A protein surface that mixes acidic, basic and nonpolar groups poses a problem of exchange: a binder must cover the greasy parts while replacing the hydrogen bonds that polar groups make with water. Here the surface belongs to a DUF393 domain-containing protein from a Pseudobdellovibrionaceae bacterium, and the binder is an antibody Fv. All structures and binding effects are computed, and none has been measured.

Target sequence: MSQLTVYYDELCVLCSAEIHHYQKQKGSDQIKFIDITSDAFDAAKEGIDPYQAHKIMHAKNNEGHILTKIDSFIAIWSVLPKYHWLYNLSQIRFIRFLMDIFYVIFAAARPYFPRKNKVTCQDSPFCEIQTPRKK

Starting antibody: VH: QVQLVQSGAEVVKPGASVKVSCKASGYTFTNYLIHWVRQAPGQGLEWIGSIDPGYGYTNYAQKFQGRATLTVDTSISTAYMELSRLRSDDTAVYYCTRVQYSGSSDMDVWGKGTTVTVSS VL: DIVMTQTPLSLSVTPGQPASISCKSSQSLLRAYGTYSLSWYLQKPGQSPQSLIYKASNRASGVPDRFSGSGSGTDFTLKISRVEAEDVGVYYCGQLRNGRATFGSGTKVEIK

Predicted complex (target, then binder):
């Protein structure tokens, strides 16, 4: 069983670039990376709401608990030796507070980030501004 | 060096069960799905089912629901396909193949196949 | 489940000439993200299948650029610009959706 499962959006240019960077790091073999835009992804079996997965970062720890937002990144940093210093910094209340603020700003801006595809947004929060969501 | 190494050929009688193994190497076993596909002599490819080695959840084609059982042993990076109540029309080559959760999502690596012959 | 229909079932080609194989699905293969869940595989004589094309038009690693995929919705085509002797075998289209797969019946390609 992997130490951590990370759910990411391959079609978000900036988001996927960050995940690809983590995939190259020592220790990344302990992380299972699941592209939520993949044909192999089954949201129901993963226990993830696909609409929420486009809005905020999701991860699942080895106990099956869902982590979101900055907690997902902290979990990644705890597994990757090169980034363990960020994990340690996140344990300081003031720095954690700043990280939470930064994440809120990042999440609010995320719908305007460039994407690799231009065709559809039916299950994506990035289309809520322009077209009605369909089920 | 990503490889899927399958067990050897089997000859079994009608009504029996067969269990085919698929040993993975060269990659993190629990990070990729394992799919099972069979091919009867002179016929096309037929999907049997899939398993996530990390979480253990499975999917089966309706035809094989109740007869096929997919399992894994993560300590030796091995997937198993067991097919019960065998009939002569289950004679086929059984392949394991992997599918990644990221990137292409195609069946990118295939085992060599295991010939299962159901004979009286 | 989604039914995949391939035509032709068999194709004889003079070496160096183009070949084209059609695959039709019973339902649209369009994903919510604008990609198509359609792959092409080649099974050479005596071998396991190998991946050629994924997401309708992307060549798998190591696949020569004489292979190209196209199509949308329910209609997909694999083209070989110049068939070589090593391209002999059975070509399958396949779809994968929500962890479930189905395959076409196959198209046998042989050299005249």
């Amino acid at each position: 069983m992997s130490q951590l499962t990370v759910y990411y959006d391959e079609l978000c240019v900036l988001c996927s670039a960050e995940i690809h960077h983590y995939q190259k790091q020592k220790g990344s073999d302990q992380i299972k990376f699941i592209d939520i835009t993949s044909d192999a992804f089954d949201a129901a079996k993963e226990g993830i709401d696909p609409y929420q997965a486009h809005k905020i970062m999701h991860a699942k720890n080895n106990e099956g608990h869902i982590l979101t937002k900055i907690d997902s990144f902290i979990a990644i940093w705890s597994v990757l030796p090169k980034y363990h210093w960020l994990y340690n910094l996140s344990q300081i209340r003031f720095i954690r507070f700043l990280m939470d603020i930064f994440y809120v700003i990042f999440a609010a801006a995320r719908p305007y980030f460039p994407r690799k595809n231009k065709v559809t947004c039916q299950d994506s929060p990035f289309c809520e501004i322009q077209t009605p969501r369909k089920k | 060096q990503v490889q899927l190494v399958q067990s050897g050929a089997e000859v079994v009688k009608p009504g029996a069960s067969v269990k085919v193994s698929c040993k993975a190497s060269g990659y993190t076993f629990t990070n990729y799905l394992i799919h099972w596909v069979r091919q009867a002599p002179g016929q096309g490819l037929e999907w049997i089912g899939s398993i996530d080695p990390g979480y253990g959840y499975t999917n089966y084609a309706q035809k094989f629901q109740g007869r096929a059982t997919l399992t894994v042993d993560t300590s030796i990076s091995t997937a198993y396909m067991e097919l019960s109540r065998l009939r002569s029309d289950d004679t086929a080559v059984y392949y394991c193949t992997r599918v990644q959760y990221s990137g292409s999502s195609d069946m990118d690596v295939w085992g060599k196949g295991t010939t299962v012959t159901v004979s009286s | 489940d989604i039914v995949m229909t391939q035509t032709p079932l068999s194709l004889s080609v003079t070496p160096g000439q183009p070949a084209s194989i059609s695959c039709k699905s019973s339902q649209s293969l369009l994903r919510a993200y604008g990609t198509y869940s359609l792959s092409w595989y080649l099974q050479k004589p005596g071998q396991s299948p190998q991946s050629l094309i994924y997401k309708a038009s992307n060549r798998a690693s190591g696949v020569p650029d004489r292979f190209s995929g196209s199509g949308s919705g329910t209609d997909f085509t694999l083209k070989i610009s110049r068939v070589e002797a090593e391209d002999v075998g059975v070509y399958y289209c396949g779809q994968l959706r929500n962890g479930r797969a189905t395959f076409g019946s196959g198209t046998k390609v042989e050299i005249k």

Antibody residues are marked HC (heavy chain) or LC (light chain) and numbered sequentially along each chain; unmarked residues belong to the target. The starting antibody, which has no reliably modelled binding mode, is the first lead.

## Round 1: HC S102T

HC S102T, in CDR-H3, is predicted to strengthen binding and becomes the current lead. A defined complex emerges, with the threonine resting against Y8 and F33. Its added methyl group plausibly suits these aromatic rings while demanding little room.

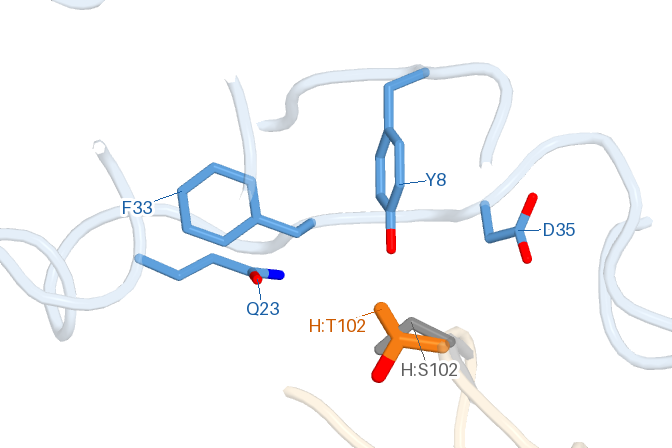
HC S102T near target Y8, F33 and D35, with the old side chain gray, the new one orange and target residues blue. In every panel, a dashed line is a polar contact in that particular model; the text counts only contacts that most of the models share.

## Round 2: HC Q100G

With HC Q100G, predicted affinity is lower, and the lead stands. This CDR-H3 glutamine only grazes S38 and A40, yet without it the complex becomes uncertain. Glycine may leave the loop too flexible.

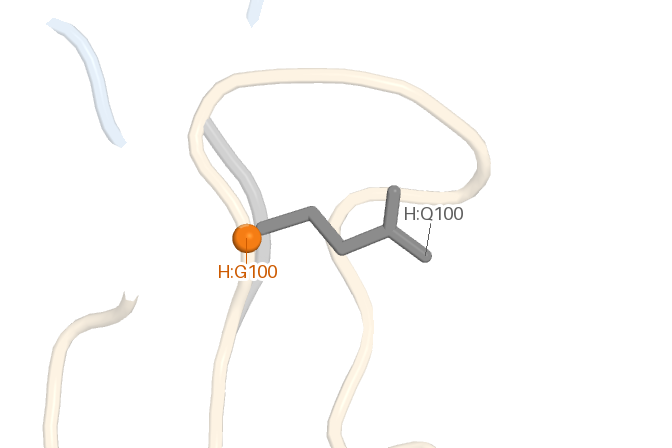
HC Q100G, with no target residue close enough to draw.

## Round 3: HC L33T/LC G34S

HC L33T/LC G34S is predicted to diminish binding and is dropped. In the lead, the CDR-H1 leucine lies against A40 and the CDR-L1 glycine brushes V119; the variant cannot be placed reliably. Lost nonpolar contact or an altered loop shape could be responsible.

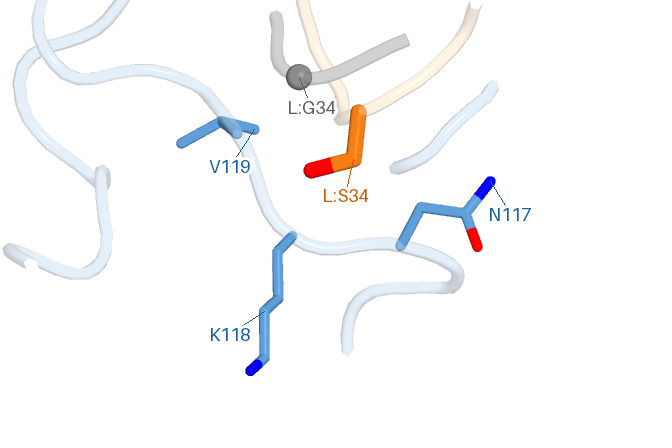
LC G34S near target N117, K118 and V119.

## Round 4: HC T28N

HC T28N leaves predicted affinity essentially unchanged and is not adopted. In CDR-H1, a glancing contact with D29 becomes a hydrogen bond to its backbone. Elsewhere, HC Y57 meets E46 and LC R31 meets D39, while HC Y55 leaves K32. An exposed hydrogen bond may do little more than replace one with water.

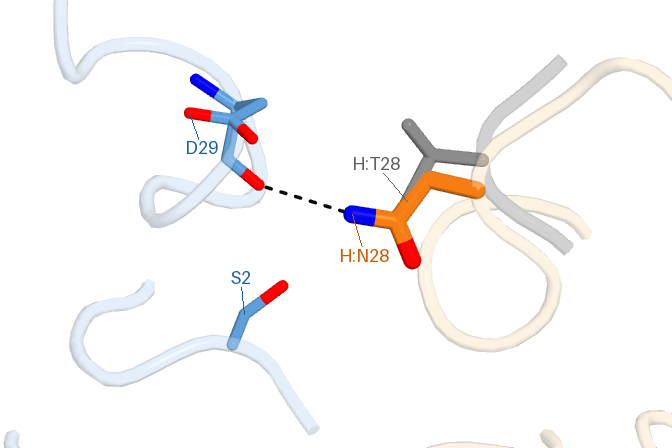
HC T28N near target S2 and D29.

## Round 5: HC Y101F/LC Y36N

HC Y101F/LC Y36N is predicted to boost binding, giving a new lead. The CDR-H3 ring still lies against K32, I34 and A40, and its backbone, still paired with that of D35, adds a hydrogen bond to S38. The tyrosine hydroxyl thus seems dispensable. In CDR-L1, the asparagine gives up a faint contact with D39.

Nearby, HC Y57 gains a hydrogen bond to K60 and LC R31 one to the T37 backbone, while HC N59 loses its bond to K45. Neither mutation can be credited alone.

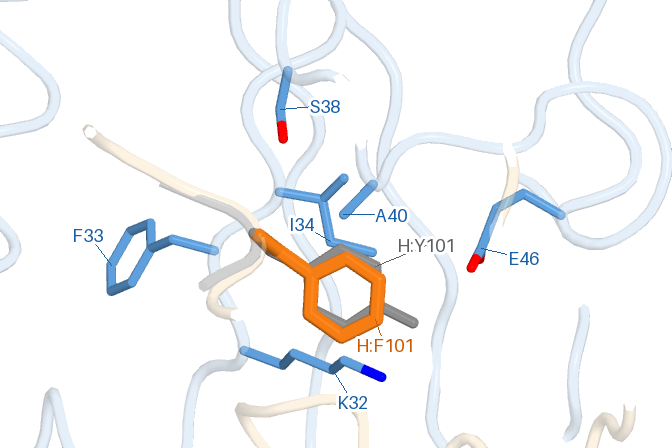
HC Y101F near target K32, I34, S38 and A40.

## Round 6: HC G54L

Predicted affinity is higher with HC G54L, which is carried forward. The CDR-H2 glycine scarcely reaches M1 and K32, whereas leucine settles against both, and HC N31 gains a hydrogen bond to S2. Methionine and the hydrocarbon stem of lysine offer nonpolar surface, so leucine probably fills a gap.

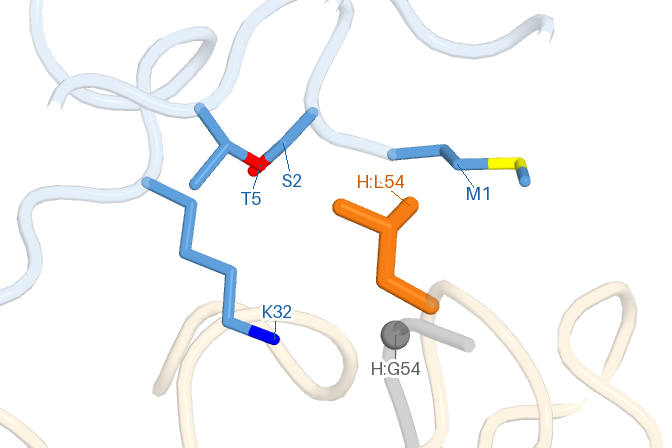
HC G54L near target M1, S2, T5 and K32.

## Round 7: HC T28N/LC A32S

HC T28N/LC A32S is predicted to strengthen binding and takes over as the lead. The asparagine turns light contacts into hydrogen bonds with S2 and the D29 backbone, and HC T30 now rests on M1. In CDR-L1, serine trades alanine's contact with C121 for a slight touch on V119 and T120. Since HC T28N was neutral in an earlier lead, the gain could come from the serine, the changed surroundings or both.

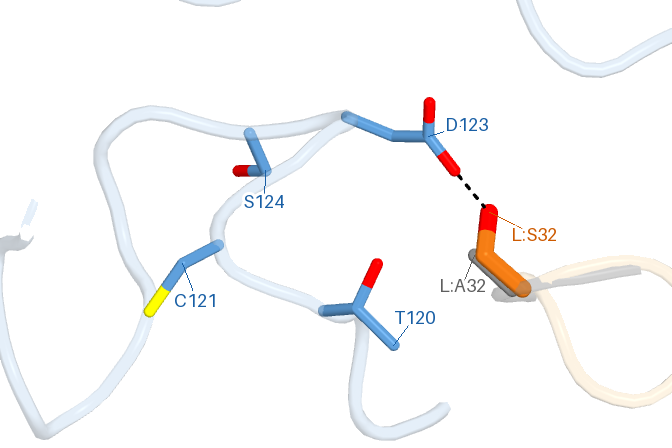
LC A32S near target T120, C121, D123 and S124.

## Round 8: HC T102R

HC T102R is predicted to weaken binding sharply and is rejected. Threonine's fit against Y8 and F33 gives way to an ill-defined complex. A long, charged side chain probably cannot be housed there.

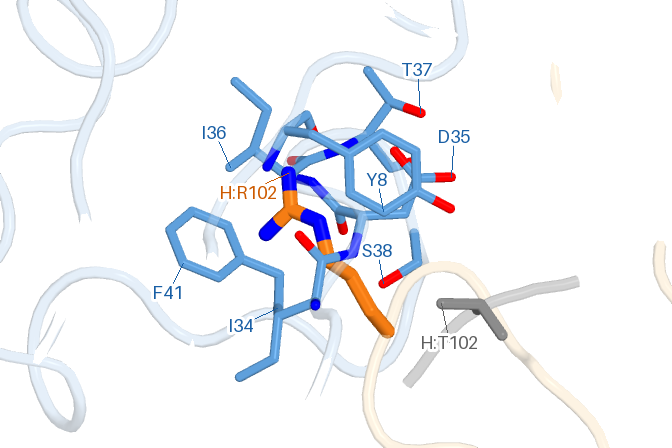
HC T102R overlaid on the lead's pose, near target Y8, D35, I36 and F41.

## Round 9: HC S105K

Predicted affinity is far lower with HC S105K, so the lead stays. The CDR-H3 serine just skims S38, D39 and A40, and with lysine no dependable pose remains. Although D39 offers an opposite charge, there may be too little room to use it.

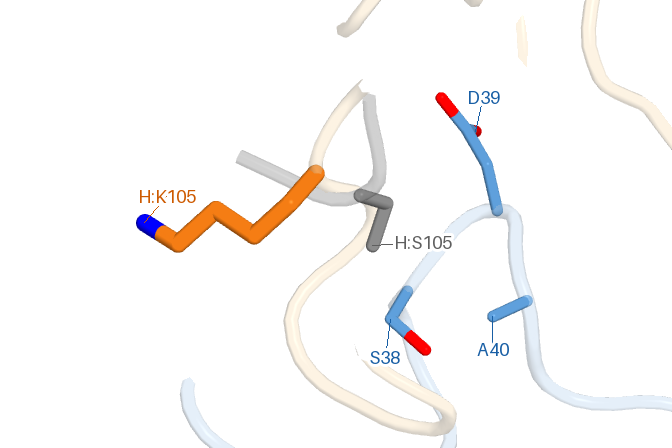
HC S105K overlaid on the lead's pose, near target S38, D39 and A40.

## Round 10: HC F101T/HC S105V

HC F101T/HC S105V is predicted to diminish binding and is set aside. Threonine keeps the I34 contact and D35 backbone pairing and hydrogen-bonds to the F33 backbone, but loses K32, S38 and A40. Valine makes no lasting contact, and HC T30 and HC L54 also disengage from K32. Losing the broad ring is a plausible cause, though valine may contribute.

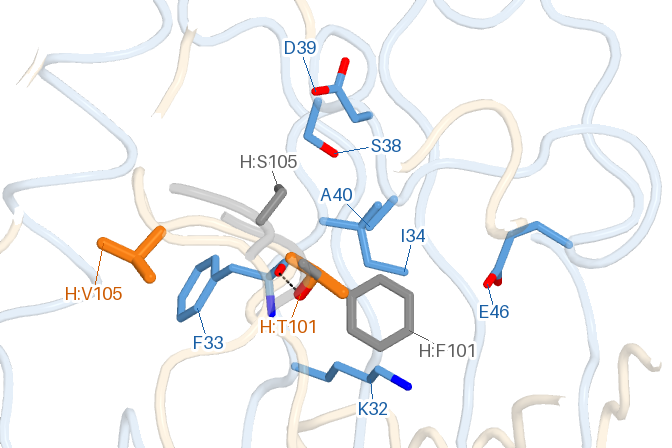
HC F101T/HC S105V near target K32, F33, I34, S38, D39 and A40.

## Round 11: HC T102L/LC S37R

For HC T102L/LC S37R, predicted affinity is much lower, and the pair is discarded. The lead's threonine touches Y8 and F33, and its CDR-L1 serine hydrogen-bonds to D39; the variant has no trustworthy placement. Both replacements are larger, so either could crowd the interface despite seemingly suitable chemistry.

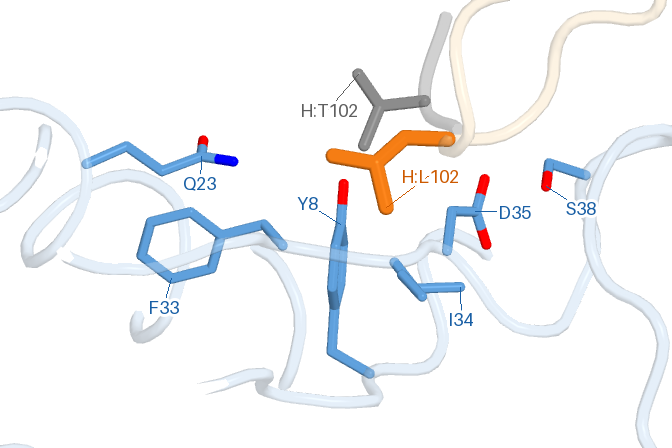
HC T102L overlaid on the lead's pose, near target Y8, F33 and D35.

## Round 12: HC N31D/HC Y55A

HC N31D/HC Y55A is predicted to weaken binding and is not kept. In CDR-H1, aspartate loses asparagine's hydrogen bond to S2 and only grazes K32, while HC N28 and HC T30 also release S2. In CDR-H2, alanine forfeits tyrosine's hydrogen bond to T5 and its packing against T5 and K60. Either set of losses could explain the result.

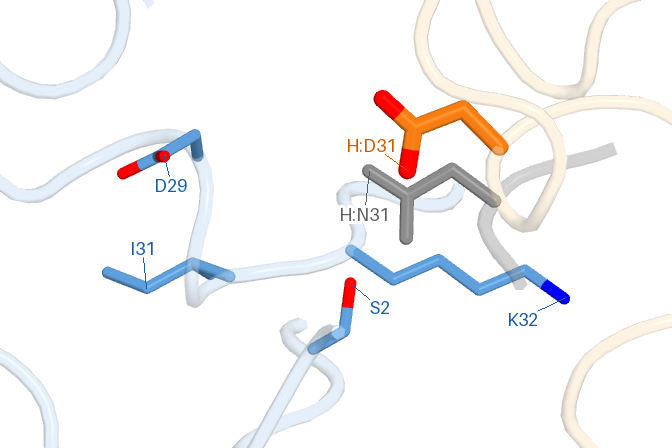
HC N31D near target S2, D29, I31 and K32.

## Round 13: LC S37N

With LC S37N, predicted affinity is lower, leaving the lead in place. Asparagine touches D39 but lacks serine's hydrogen bond to it, and a new bond from HC S105 to S38 apparently does not compensate. The short hydroxyl seems better placed for this carboxylate.

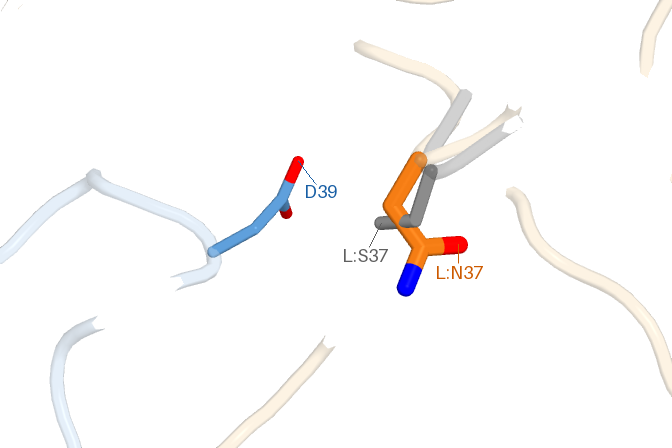
LC S37N beside target D39.

## Round 14: HC Y57W/HC F101E

HC Y57W/HC F101E is predicted to diminish binding greatly and is dropped. The lead's CDR-H2 tyrosine lies along K45 and E46 and hydrogen-bonds to K60, while its phenylalanine covers K32, I34 and A40. The variant's pose is unresolved. Tryptophan adds bulk and removes a hydroxyl, and glutamate brings charge to a largely nonpolar patch; either may be costly.

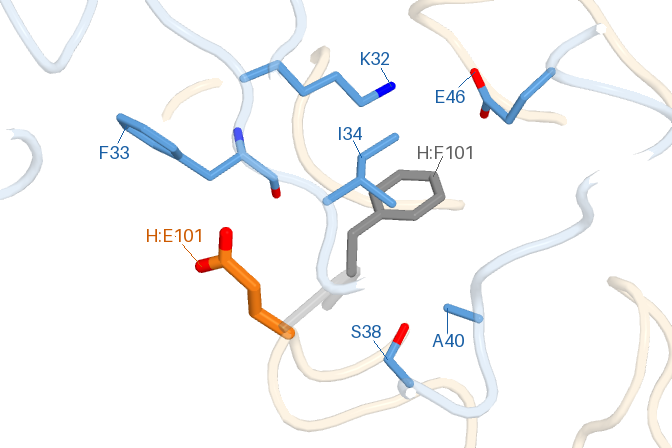
HC F101E overlaid on the lead's pose, near target K32, I34, A40 and E46.

## Round 15: LC L96I

LC L96I is predicted to weaken binding and is rejected. Both isomers make only marginal contact with D39 from CDR-L3. However, LC S37 loses its hydrogen bond to D39 and LC N98 leaves D42, suggesting that branching nearer the backbone displaces neighbouring residues.

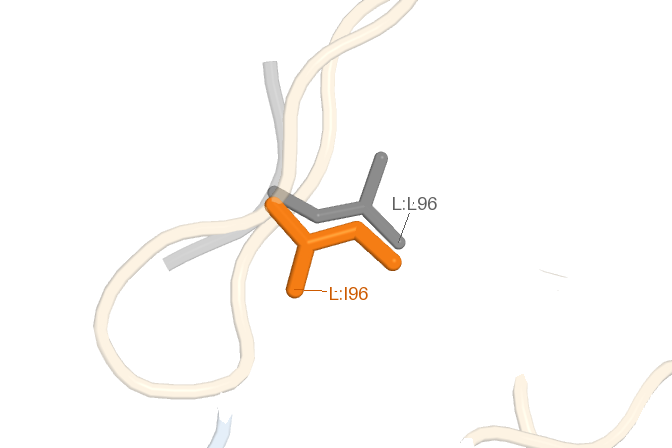
LC L96I, with no target residue close enough to draw.

## Round 16: LC S32D/LC R97I

Predicted affinity is far lower with LC S32D/LC R97I, and the lead is retained. The serine lightly touches V119 and T120, and the CDR-L3 arginine D39, but the variant has no credible pose. Such slight contacts do not explain the loss. Both mutations make the antibody more negative, which may be unfavourable near D39 and D123.

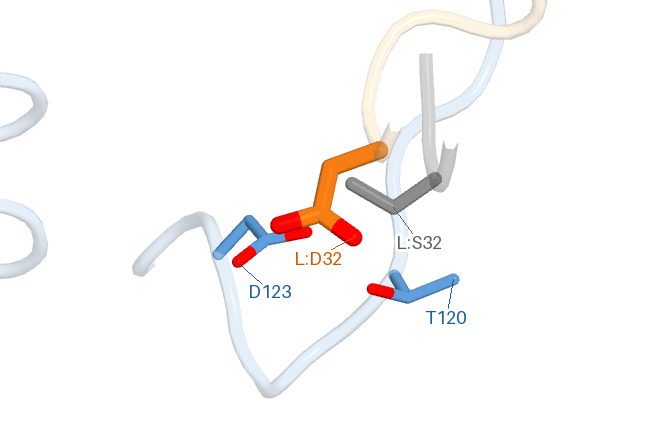
LC S32D overlaid on the lead's pose, near target T120 and D123.

## What the target asks of a binder

The best design is the lead from round 7, carrying HC T28N/G54L/Y101F/S102T and LC A32S/Y36N. Its interface is confidently modelled, and its predicted affinity is far higher than at the start.

Final antibody: VH: QVQLVQSGAEVVKPGASVKVSCKASGYNFTNYLIHWVRQAPGQGLEWIGSIDPLYGYTNYAQKFQGRATLTVDTSISTAYMELSRLRSDDTAVYYCTRVQFTGSSDMDVWGKGTTVTVSS VL: DIVMTQTPLSLSVTPGQPASISCKSSQSLLRSYGTNSLSWYLQKPGQSPQSLIYKASNRASGVPDRFSGSGSGTDFTLKISRVEAEDVGVYYCGQLRNGRATFGSGTKVEIK

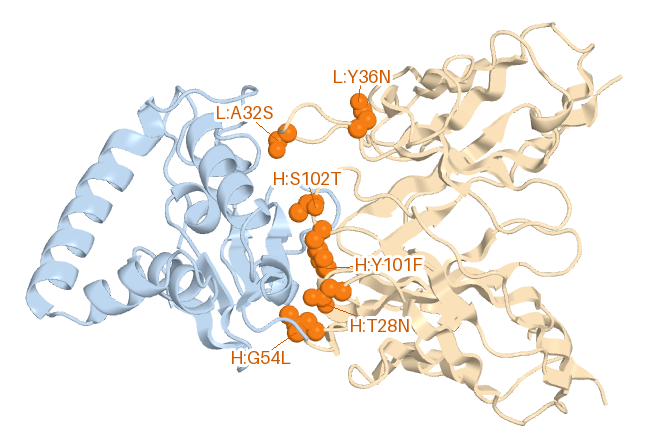
The final complex, with the target pale blue, the antibody pale orange and side chains that differ from the start as orange spheres.

At the centre, the predictions favor phenylalanine at HC 101, covering K32, I34 and A40 while its backbone pairs with D35, and a compact threonine at HC 102 against Y8 and F33. K32 is engaged along its stem by HC L54, which also meets M1, and at its charge by HC D52.

Around this core, they favor neutral hydrogen-bonding side chains at HC 28, 30 and 31 for S2, and tyrosines at HC 55 and 57 for T5, K45, E46 and K60. D39 anchors the light chain through a salt bridge with LC R31, a hydrogen bond from LC S37 and backbone pairing with LC N98, while LC Y33 covers L11, T37 and H54.

The predictions argue against long, charged side chains at HC 102 and 105, glycine at HC 100, and replacing LC S37 or LC L96. Less certainly, because the mutations came in pairs, they also discourage removing the rings at HC 55 and 101 or adding negative charge at HC 31, HC 101 and LC 32.